# Reading a minibinder interface on a bacterial iron-molybdenum cofactor biosynthesis domain

The target, a bacterial dinitrogenase iron-molybdenum cofactor biosynthesis domain-containing protein: MKVAMPLFGNWISPRFGFSPEMWILTIEKGEVVSQERISMDGLALPQWFNRLSSLGVDTVICGGIDGFCHRQLENLGISVIPEIAGEANEALSLFLDGKLQPGFRAYKRGGRERKRKGMFFRPPWMEGERKNS

The starting minibinder, 92 residues long: PSDEEIDREIAEILKRLAGYGGVEASDEDLRIFAEMARKAMEGEEVDDDETIRASKRIERKIKERNPHLSEEEVDDVMWELVDFVFVKLEAQ

Modelled complex:
Amino acid sequence: MKVAMPLFGNWISPRFGFSPEMWILTIEKGEVVSQERISMDGLALPQWFNRLSSLGVDTVICGGIDGFCHRQLENLGISVIPEIAGEANEALSLFLDGKLQPGFRAYKRGGRERKRKGMFFRPPWMEGERKNS
Amino acid sequence: PSDEEIDREIAEILKRLAGYGGVEASDEDLRIFAEMARKAMEGEEVDDDETIRASKRIERKIKERNPHLSEEEVDDVMWELVDFVFVKLEAQ
């Protein structure tokens, strides 16, 4: 199977379509048998979809992903594991162990829990606006 | 590394993450945003006018570059950028 990870350096990119690089891994019997990093620099979203489809990617592991992008990947037969944050190698390890789930934080330090976001933070981009959930 | 150097490094990363094809927020706005996220992680107040204006400019650029995103999805992107700063700092 082929797995793709949008990368920023050694980190999973925070959002699908917002990275300069893609990590392509070929996995057989739970082991990585080949890998390559390809440039995504300067590519628009349609070129992202075309690249993933032409490479025969089966699964995308990524950070945030909007509904349009998620639907497009599914229409191409590509499974998505979204909302992953942290180091790419740790996310890969969790994936190979069958433990990677949407929303996972992949840290070398064993995923130590931090304070919940938003409890101590009011988004300044919403100042002067009213937003209801 | 100093807080300023960390904030500048994160801002350079955010610059590449915020845009496709080279349309990005200014380096100064990204640095202010990175500093805001770091301070917020540490429990500091981040409601000054400079931070508000820089954050709103970044949000606007994301909307302009990504017309397929709903307003809620743009807010999600803004939160993801903040969370990336948190994750990056926790790995320190």

The site consists mostly of loops. Binder helix 1 lies against target Phe8, Pro14 and Phe18, while helices 2 and 3 cover a second hydrophobic patch at target Phe121, Pro124 and Trp125. Helix 4 spans both patches and also meets target Trp11, Arg15, Arg105 and Tyr107.

Every structure and outcome here is computed, and none is a lab measurement. Each round is compared with the working design, meaning the best variant so far.

## Round 1: H68E

H68E is predicted to be neutral, so the working design stays. Binder His68, in the loop before helix 4, only grazes target Leu45 and Asp66, and glutamate makes no lasting contact. There seems to be little direct interaction to lose.

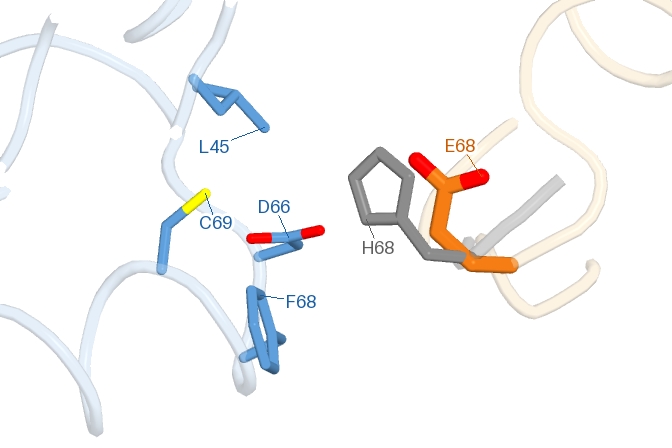
H68E near target Leu45 and Asp66, with the old side chain gray, the new one orange and target residues blue. Dashes in these pictures mark polar contacts in a single prediction; the text follows the consensus of the predictions, so the two can differ.

## Round 2: R16N and E90W

R16N with E90W is predicted to weaken binding, and both are dropped. Binder Arg16 on helix 1 rests against target Phe8, while Glu90 on helix 4 hydrogen-bonds to target Tyr107 and pairs with Arg114. The variant cannot be placed reliably on the target. Asparagine's shorter reach or tryptophan's uncharged bulk could each be responsible.

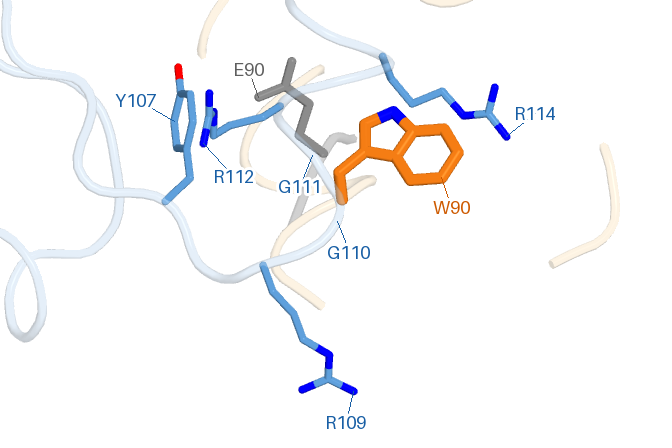
E90W with target Tyr107, Arg109 and Arg114.

## Round 3: H68M

Computed binding goes down with H68M, so His68 remains. The methionine variant has no dependable docked arrangement. Histidine's faint contacts do not explain this, especially as glutamate is tolerated at the same loop position.

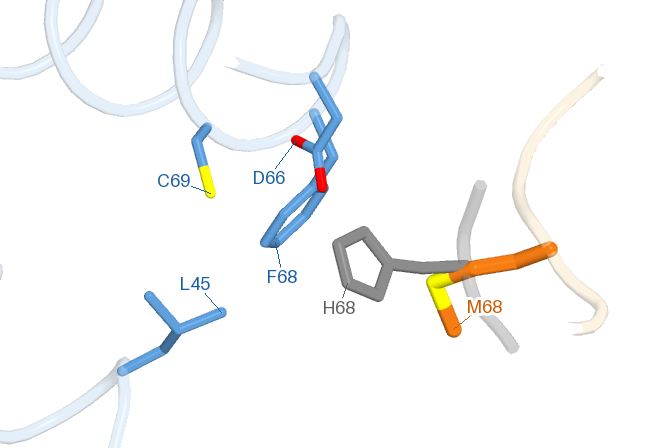
H68M beside target Leu45, Asp66 and Phe68.

## Round 4: M41Y

M41Y is predicted to strengthen binding greatly and enters the working design. Yet neither methionine nor tyrosine holds a steady target contact from this helix 2 position. Elsewhere, binder Phe84 gains packing against target Trp11, and binder Glu90 loses its hydrogen bond to target Tyr107. An indirect effect on how the helices sit is possible, but the contacts leave so large a gain unexplained.

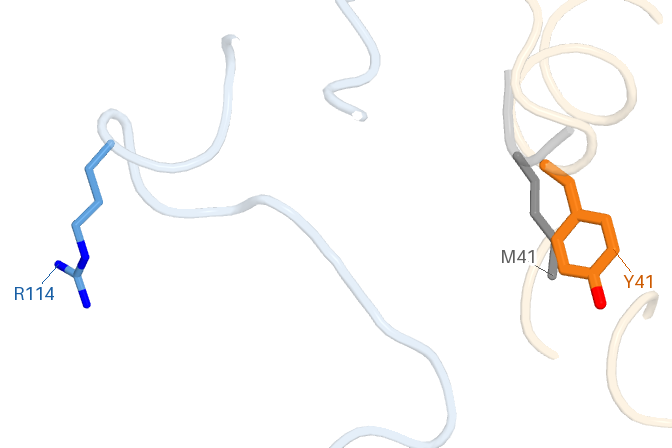
M41Y with target Arg114.

## Round 5: E73Y and F86L

Together, E73Y and F86L are predicted to be strongly deleterious, and neither is kept. Both lie on helix 4. Binder Glu73 hydrogen-bonds to the backbone of target Gly67, despite sitting against the like-charged Asp66, while binder Phe86 has no regular partner at this stage. Losing that bond may matter, but the variant's placement is too uncertain to tell, and neither substitution is tested alone.

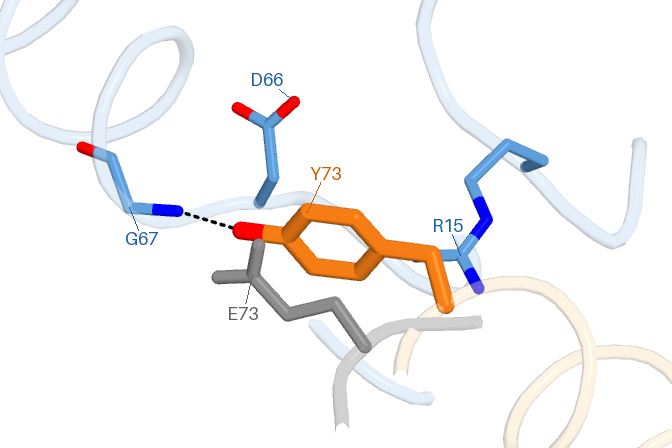
E73Y near target Arg15, Asp66 and Gly67.

## Round 6: S55G

S55G is predicted to weaken binding, so serine stays. From helix 3, binder Ser55 fits against target Pro124 and Trp125, whereas glycine only brushes Trp125. Binder Met36 and Thr51 also lose Pro124, although Met36 and Trp79 find other contacts nearby. Removing the side chain probably loosens this patch, and glycine may also destabilize the helix.

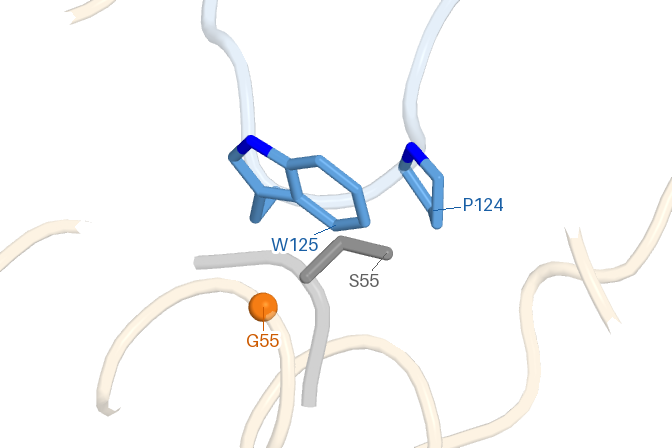
S55G beside target Pro124 and Trp125.

## Round 7: D83A

With D83A, computed binding goes down and the working design is unchanged. Binder Asp83 on helix 4 forms a salt bridge with target Arg105, while alanine has no stable partner. A new contact between binder Tyr41 and target Arg116 apparently fails to make up for the lost charge pair.

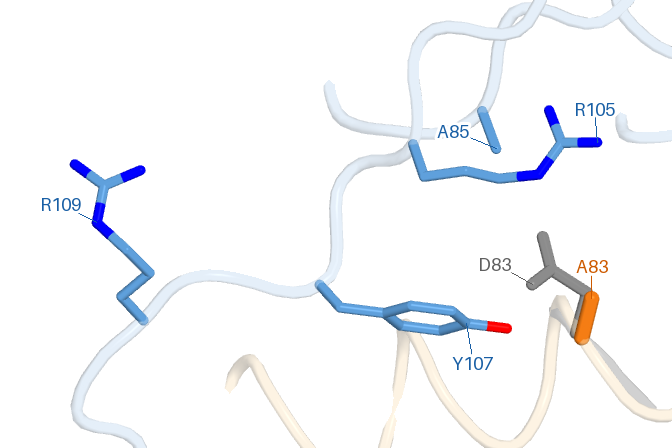
D83A with target Arg105, Tyr107 and Arg109.

## Round 8: E80S

E80S is predicted to be beneficial and is carried forward with M41Y. Binder Glu80 on helix 4 pairs with target Arg15 but also lies near the negative target Glu83. Serine fits against target Pro14 and Arg15, hydrogen-bonding to the arginine and to the proline's backbone. It plausibly keeps a polar link while relieving repulsion.

Farther along, binder Glu90 regains its bond to target Tyr107 and adds a salt bridge to Arg109 and a backbone hydrogen bond to Gly110, which may contribute too.

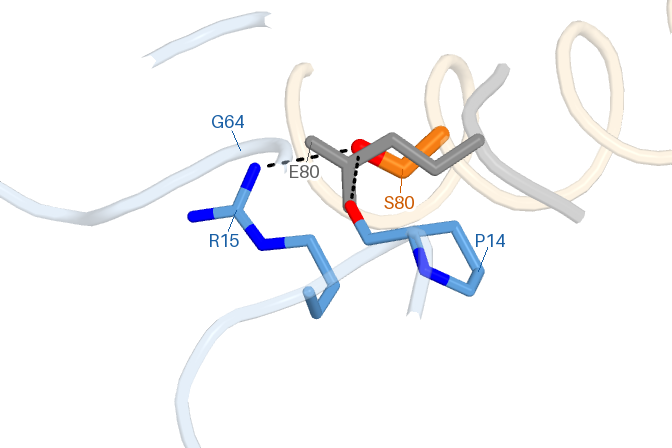
E80S beside target Pro14, Arg15 and Gly64.

## Round 9: E42S and M78I

The pair E42S and M78I is predicted to weaken binding and is set aside. Serine removes the salt bridge from binder Glu42, on helix 2, to target Arg114. On helix 4, Ile78 still meets target Trp125, as methionine does. The binder shifts, however, and loses contacts with target Phe121 and Pro124. Either the missing charge or isoleucine's branched shape could be the cause.

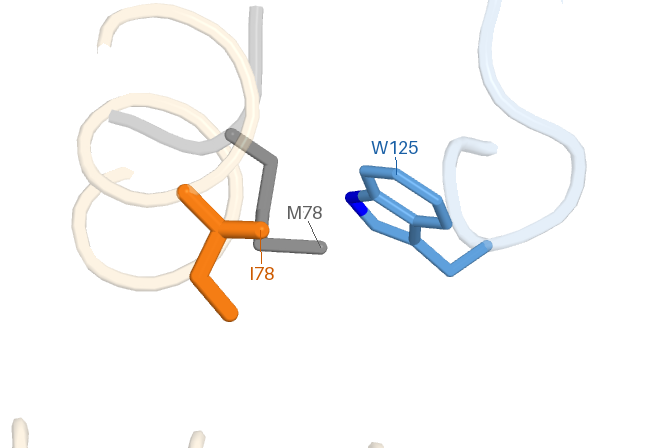
M78I next to target Trp125.

## Round 10: G43W

Computed binding goes down sharply with G43W, so glycine is retained. Binder Gly43, in the loop after helix 2, skims target Lys115 and Lys117. Tryptophan lies against target Arg114 and Phe120, so contact alone would suggest a gain. One possible explanation is that the turn needs backbone angles that glycine adopts much more easily.

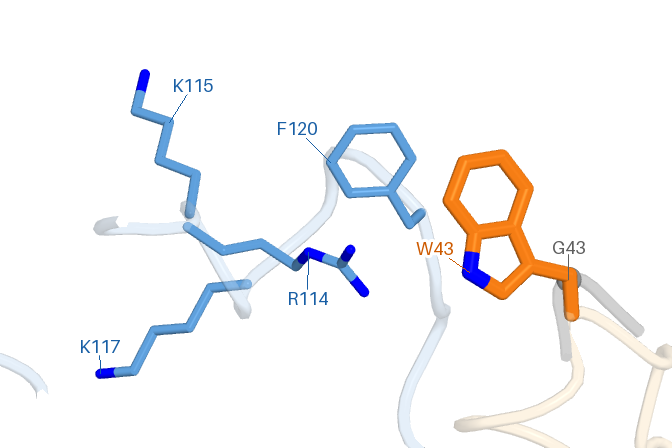
G43W among target Arg114, Lys115, Lys117 and Phe120.

## Round 11: K56R

K56R leaves computed binding about level and is not adopted. Binder Lys56 on helix 3 lies along target Trp125 and bonds to its backbone, whereas arginine only grazes Trp125 and Glu127. Binder Glu59 loses contact with that tryptophan as binder Asp75 gains it, so the rearrangements may partly cancel.

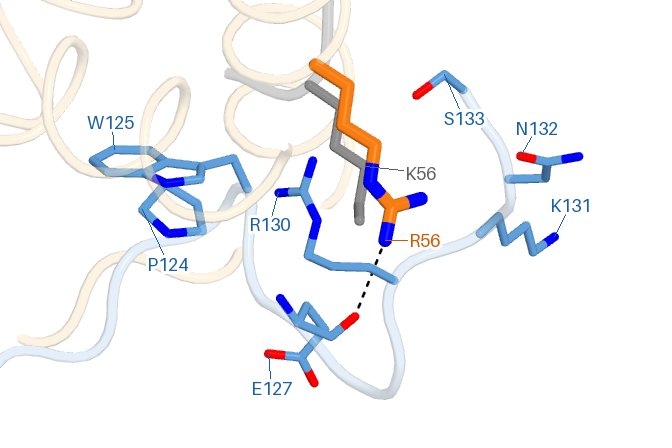
K56R near target Pro124, Trp125 and Glu127.

## Round 12: A18L and E90D

A18L with E90D is predicted to strengthen binding, and both join the working design. On helix 1, Leu18 makes only glancing contact with target Phe18, just as alanine does. The shorter Asp90 still rests against target Tyr107 but gives up Glu90's polar links to Tyr107, Arg109 and Gly110.

The binder also shifts. Its Tyr41 reaches target Arg109, its Asp83 and Phe86 engage target Tyr107, and its Glu73 leaves the like-charged target Asp66. This new seating may explain the gain, but neither substitution can be credited separately.

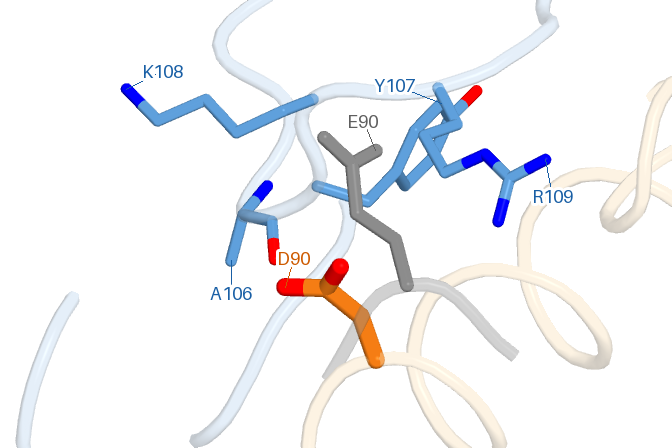
E90D with target Tyr107, Lys108 and Arg109.

## Round 13: Y20R

Y20R is predicted to weaken binding severely and is discarded. Binder Tyr20 on helix 1 covers target Phe8, Phe18, Ser19 and Pro20. Arginine keeps Phe18 and Pro20 and adds a salt bridge to target Asp41, but loses Phe8 and Ser19. A broad ring appears to suit this largely nonpolar surface much better than a flexible, charged chain.

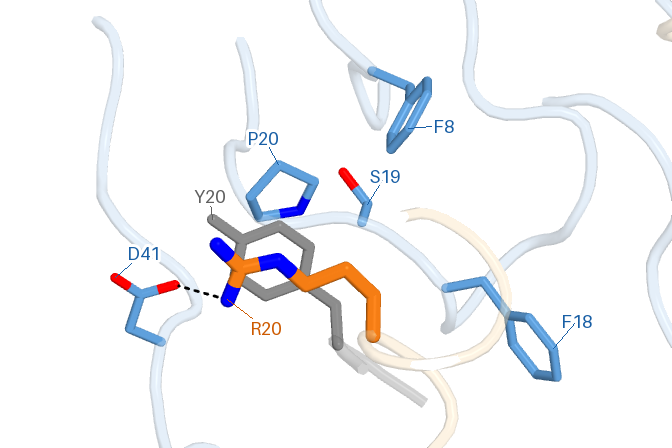
Y20R among target Phe8, Phe18, Pro20 and Asp41.

## Round 14: F86Y

F86Y is predicted to be neutral, and phenylalanine stays. Binder Phe86 now contacts target Tyr107, Gly110 and Gly111, while tyrosine keeps only Tyr107. This suggests that the glycine contacts add little.

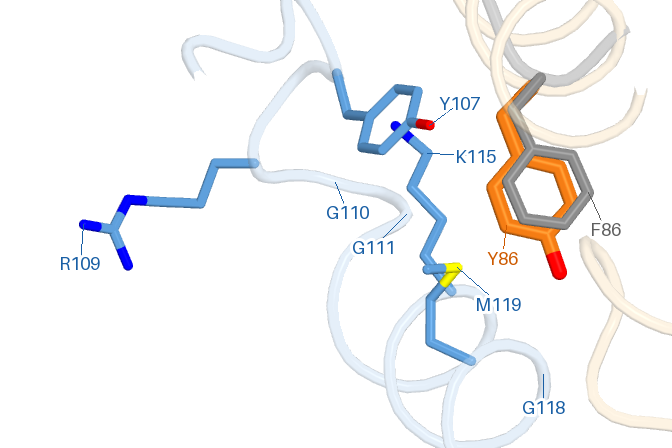
F86Y near target Tyr107, Gly110 and Gly111.

## Round 15: F84E and V87S

Combining F84E and V87S sends computed binding far down, and both are rejected. On helix 4, binder Phe84 nestles against target Phe8, Trp11 and Pro14, and binder Val87 against target Trp11, Ala85, Gly86 and Tyr107. No reliable complex emerges for the variant. Polar side chains probably disrupt this hydrophobic face, though each one's share is unknown.

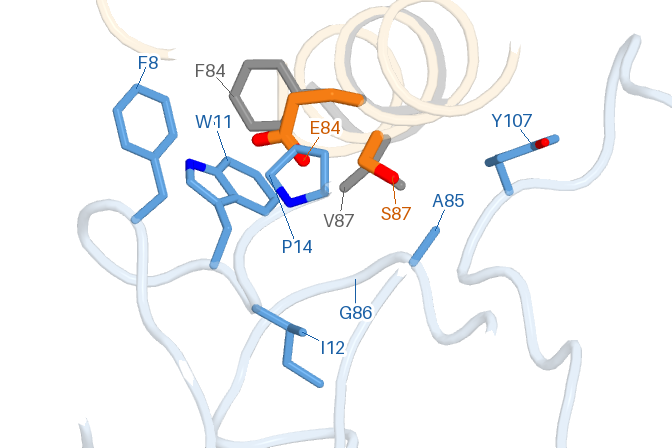
F84E and V87S laid onto the working design's pose, with target Phe8, Trp11, Pro14 and Tyr107.

## Round 16: S80D

Computed binding is essentially unchanged by S80D, so Ser80 remains. Aspartate keeps the packing against target Pro14 and trades serine's hydrogen bonds for salt bridges with target Arg15 and Arg116. It also puts negative charge back near target Glu83, while binder Glu73 again approaches target Asp66. Attraction and repulsion may roughly balance.

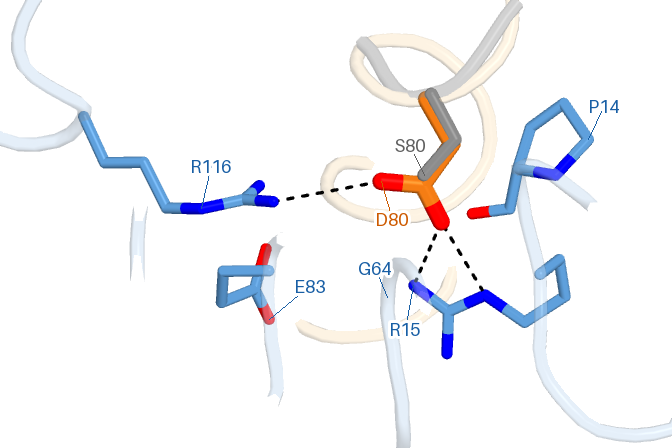
S80D with target Pro14, Arg15, Glu83 and Arg116.

## Round 17: G21M and W79E

G21M plus W79E is predicted to be deleterious and is not carried forward. On helix 1, methionine turns glycine's faint touch on target Phe18 into full packing. On helix 4, Trp79 spans target Phe121, Pro123 and Trp125. Glutamate retains only Trp125 and adds a salt bridge to target Lys117. Lost aromatic packing is a reasonable suspect, but binder Leu17 also loses target Phe18, so G21M may share the blame.

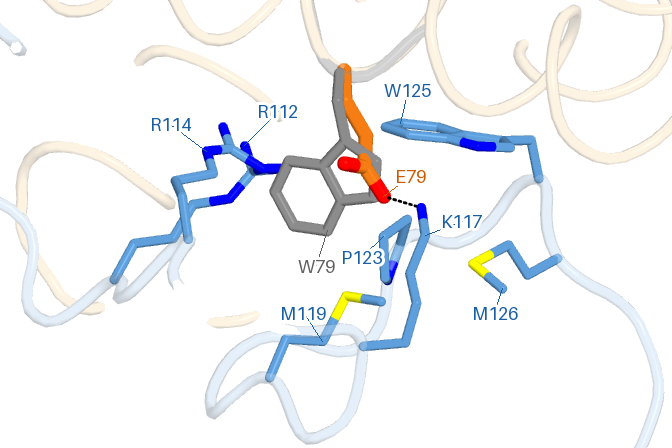
W79E near target Lys117, Pro123 and Trp125.

## Round 18: A91E

A91E is predicted to be neutral, leaving alanine in place. Both side chains touch target Trp11 from the end of helix 4. Glutamate adds a hydrogen bond to it but comes near target Glu87, and that repulsion may offset the bond.

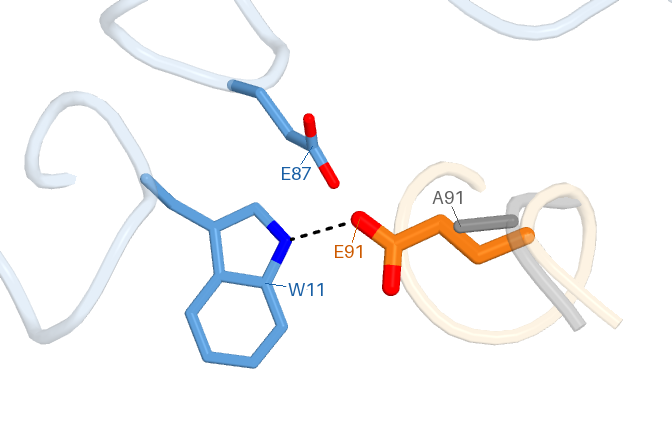
A91E with target Trp11 and Glu87.

## Round 19: F86W

With F86W, computed binding holds about steady and the working design stands. Tryptophan keeps target Tyr107 and exchanges Gly110 and Gly111 for Arg112 and Phe121. Phenylalanine, tyrosine and tryptophan thus fare alike here, perhaps because each reaches Tyr107.

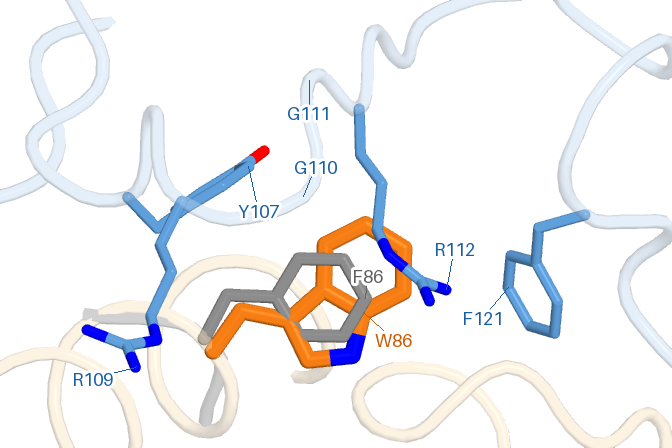
F86W near target Tyr107, Arg112 and Phe121.

## The design with A18L, M41Y, E80S and E90D

The best variant overall carries these four substitutions and is predicted to bind far more strongly than the starting design.

Its sequence: PSDEEIDREIAEILKRLLGYGGVEASDEDLRIFAEMARKAYEGEEVDDDETIRASKRIERKIKERNPHLSEEEVDDVMWSLVDFVFVKLDAQ

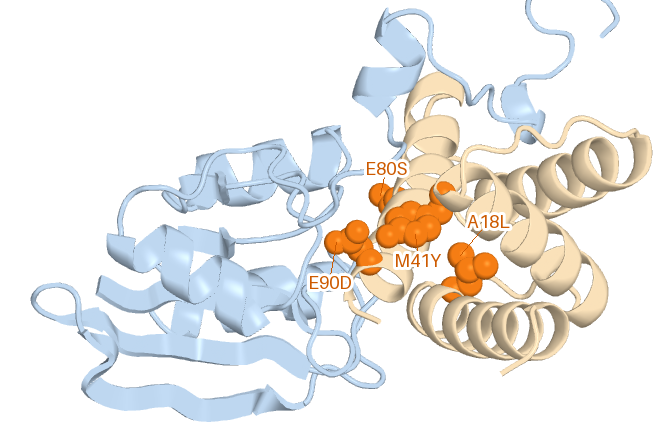
The whole final complex, with the target pale blue, the binder pale orange and the A18L, M41Y, E80S and E90D side chains as orange spheres.

## What this target wants from a binder

The predictions favor hydrophobic cover over both patches. Around target Phe8, Trp11, Pro14 and Phe18, that means an aromatic ring at binder position 20, supported by nonpolar Leu17, Phe84 and Val87. Around target Phe121, Pro124 and Trp125, the best design uses binder Met78, Trp79 and Val82, with a small serine at 55. The evidence for Tyr20 and Ser55 comes from single substitutions, while the rest relies on contacts or paired changes.

Among polar contacts, the predictions favor an acid at binder position 83 facing target Arg105, and a short serine or aspartate at 80 beside target Pro14 and Arg15. Binder position 86 accepts any of the three aromatics tried against target Tyr107. Tyrosine is strongly favored over methionine at binder position 41, for unclear reasons, and Leu18 and Asp90 are supported only as a pair.

The modelled outcomes argue against trading aromatic packing for charge, even when a salt bridge forms. They also disfavor glycine at binder position 55, tryptophan in place of loop Gly43, and methionine at 68. Acids added near target Glu83 or Glu87 bring no predicted gain, so weigh each new bond against the nearby charges and the packing it replaces.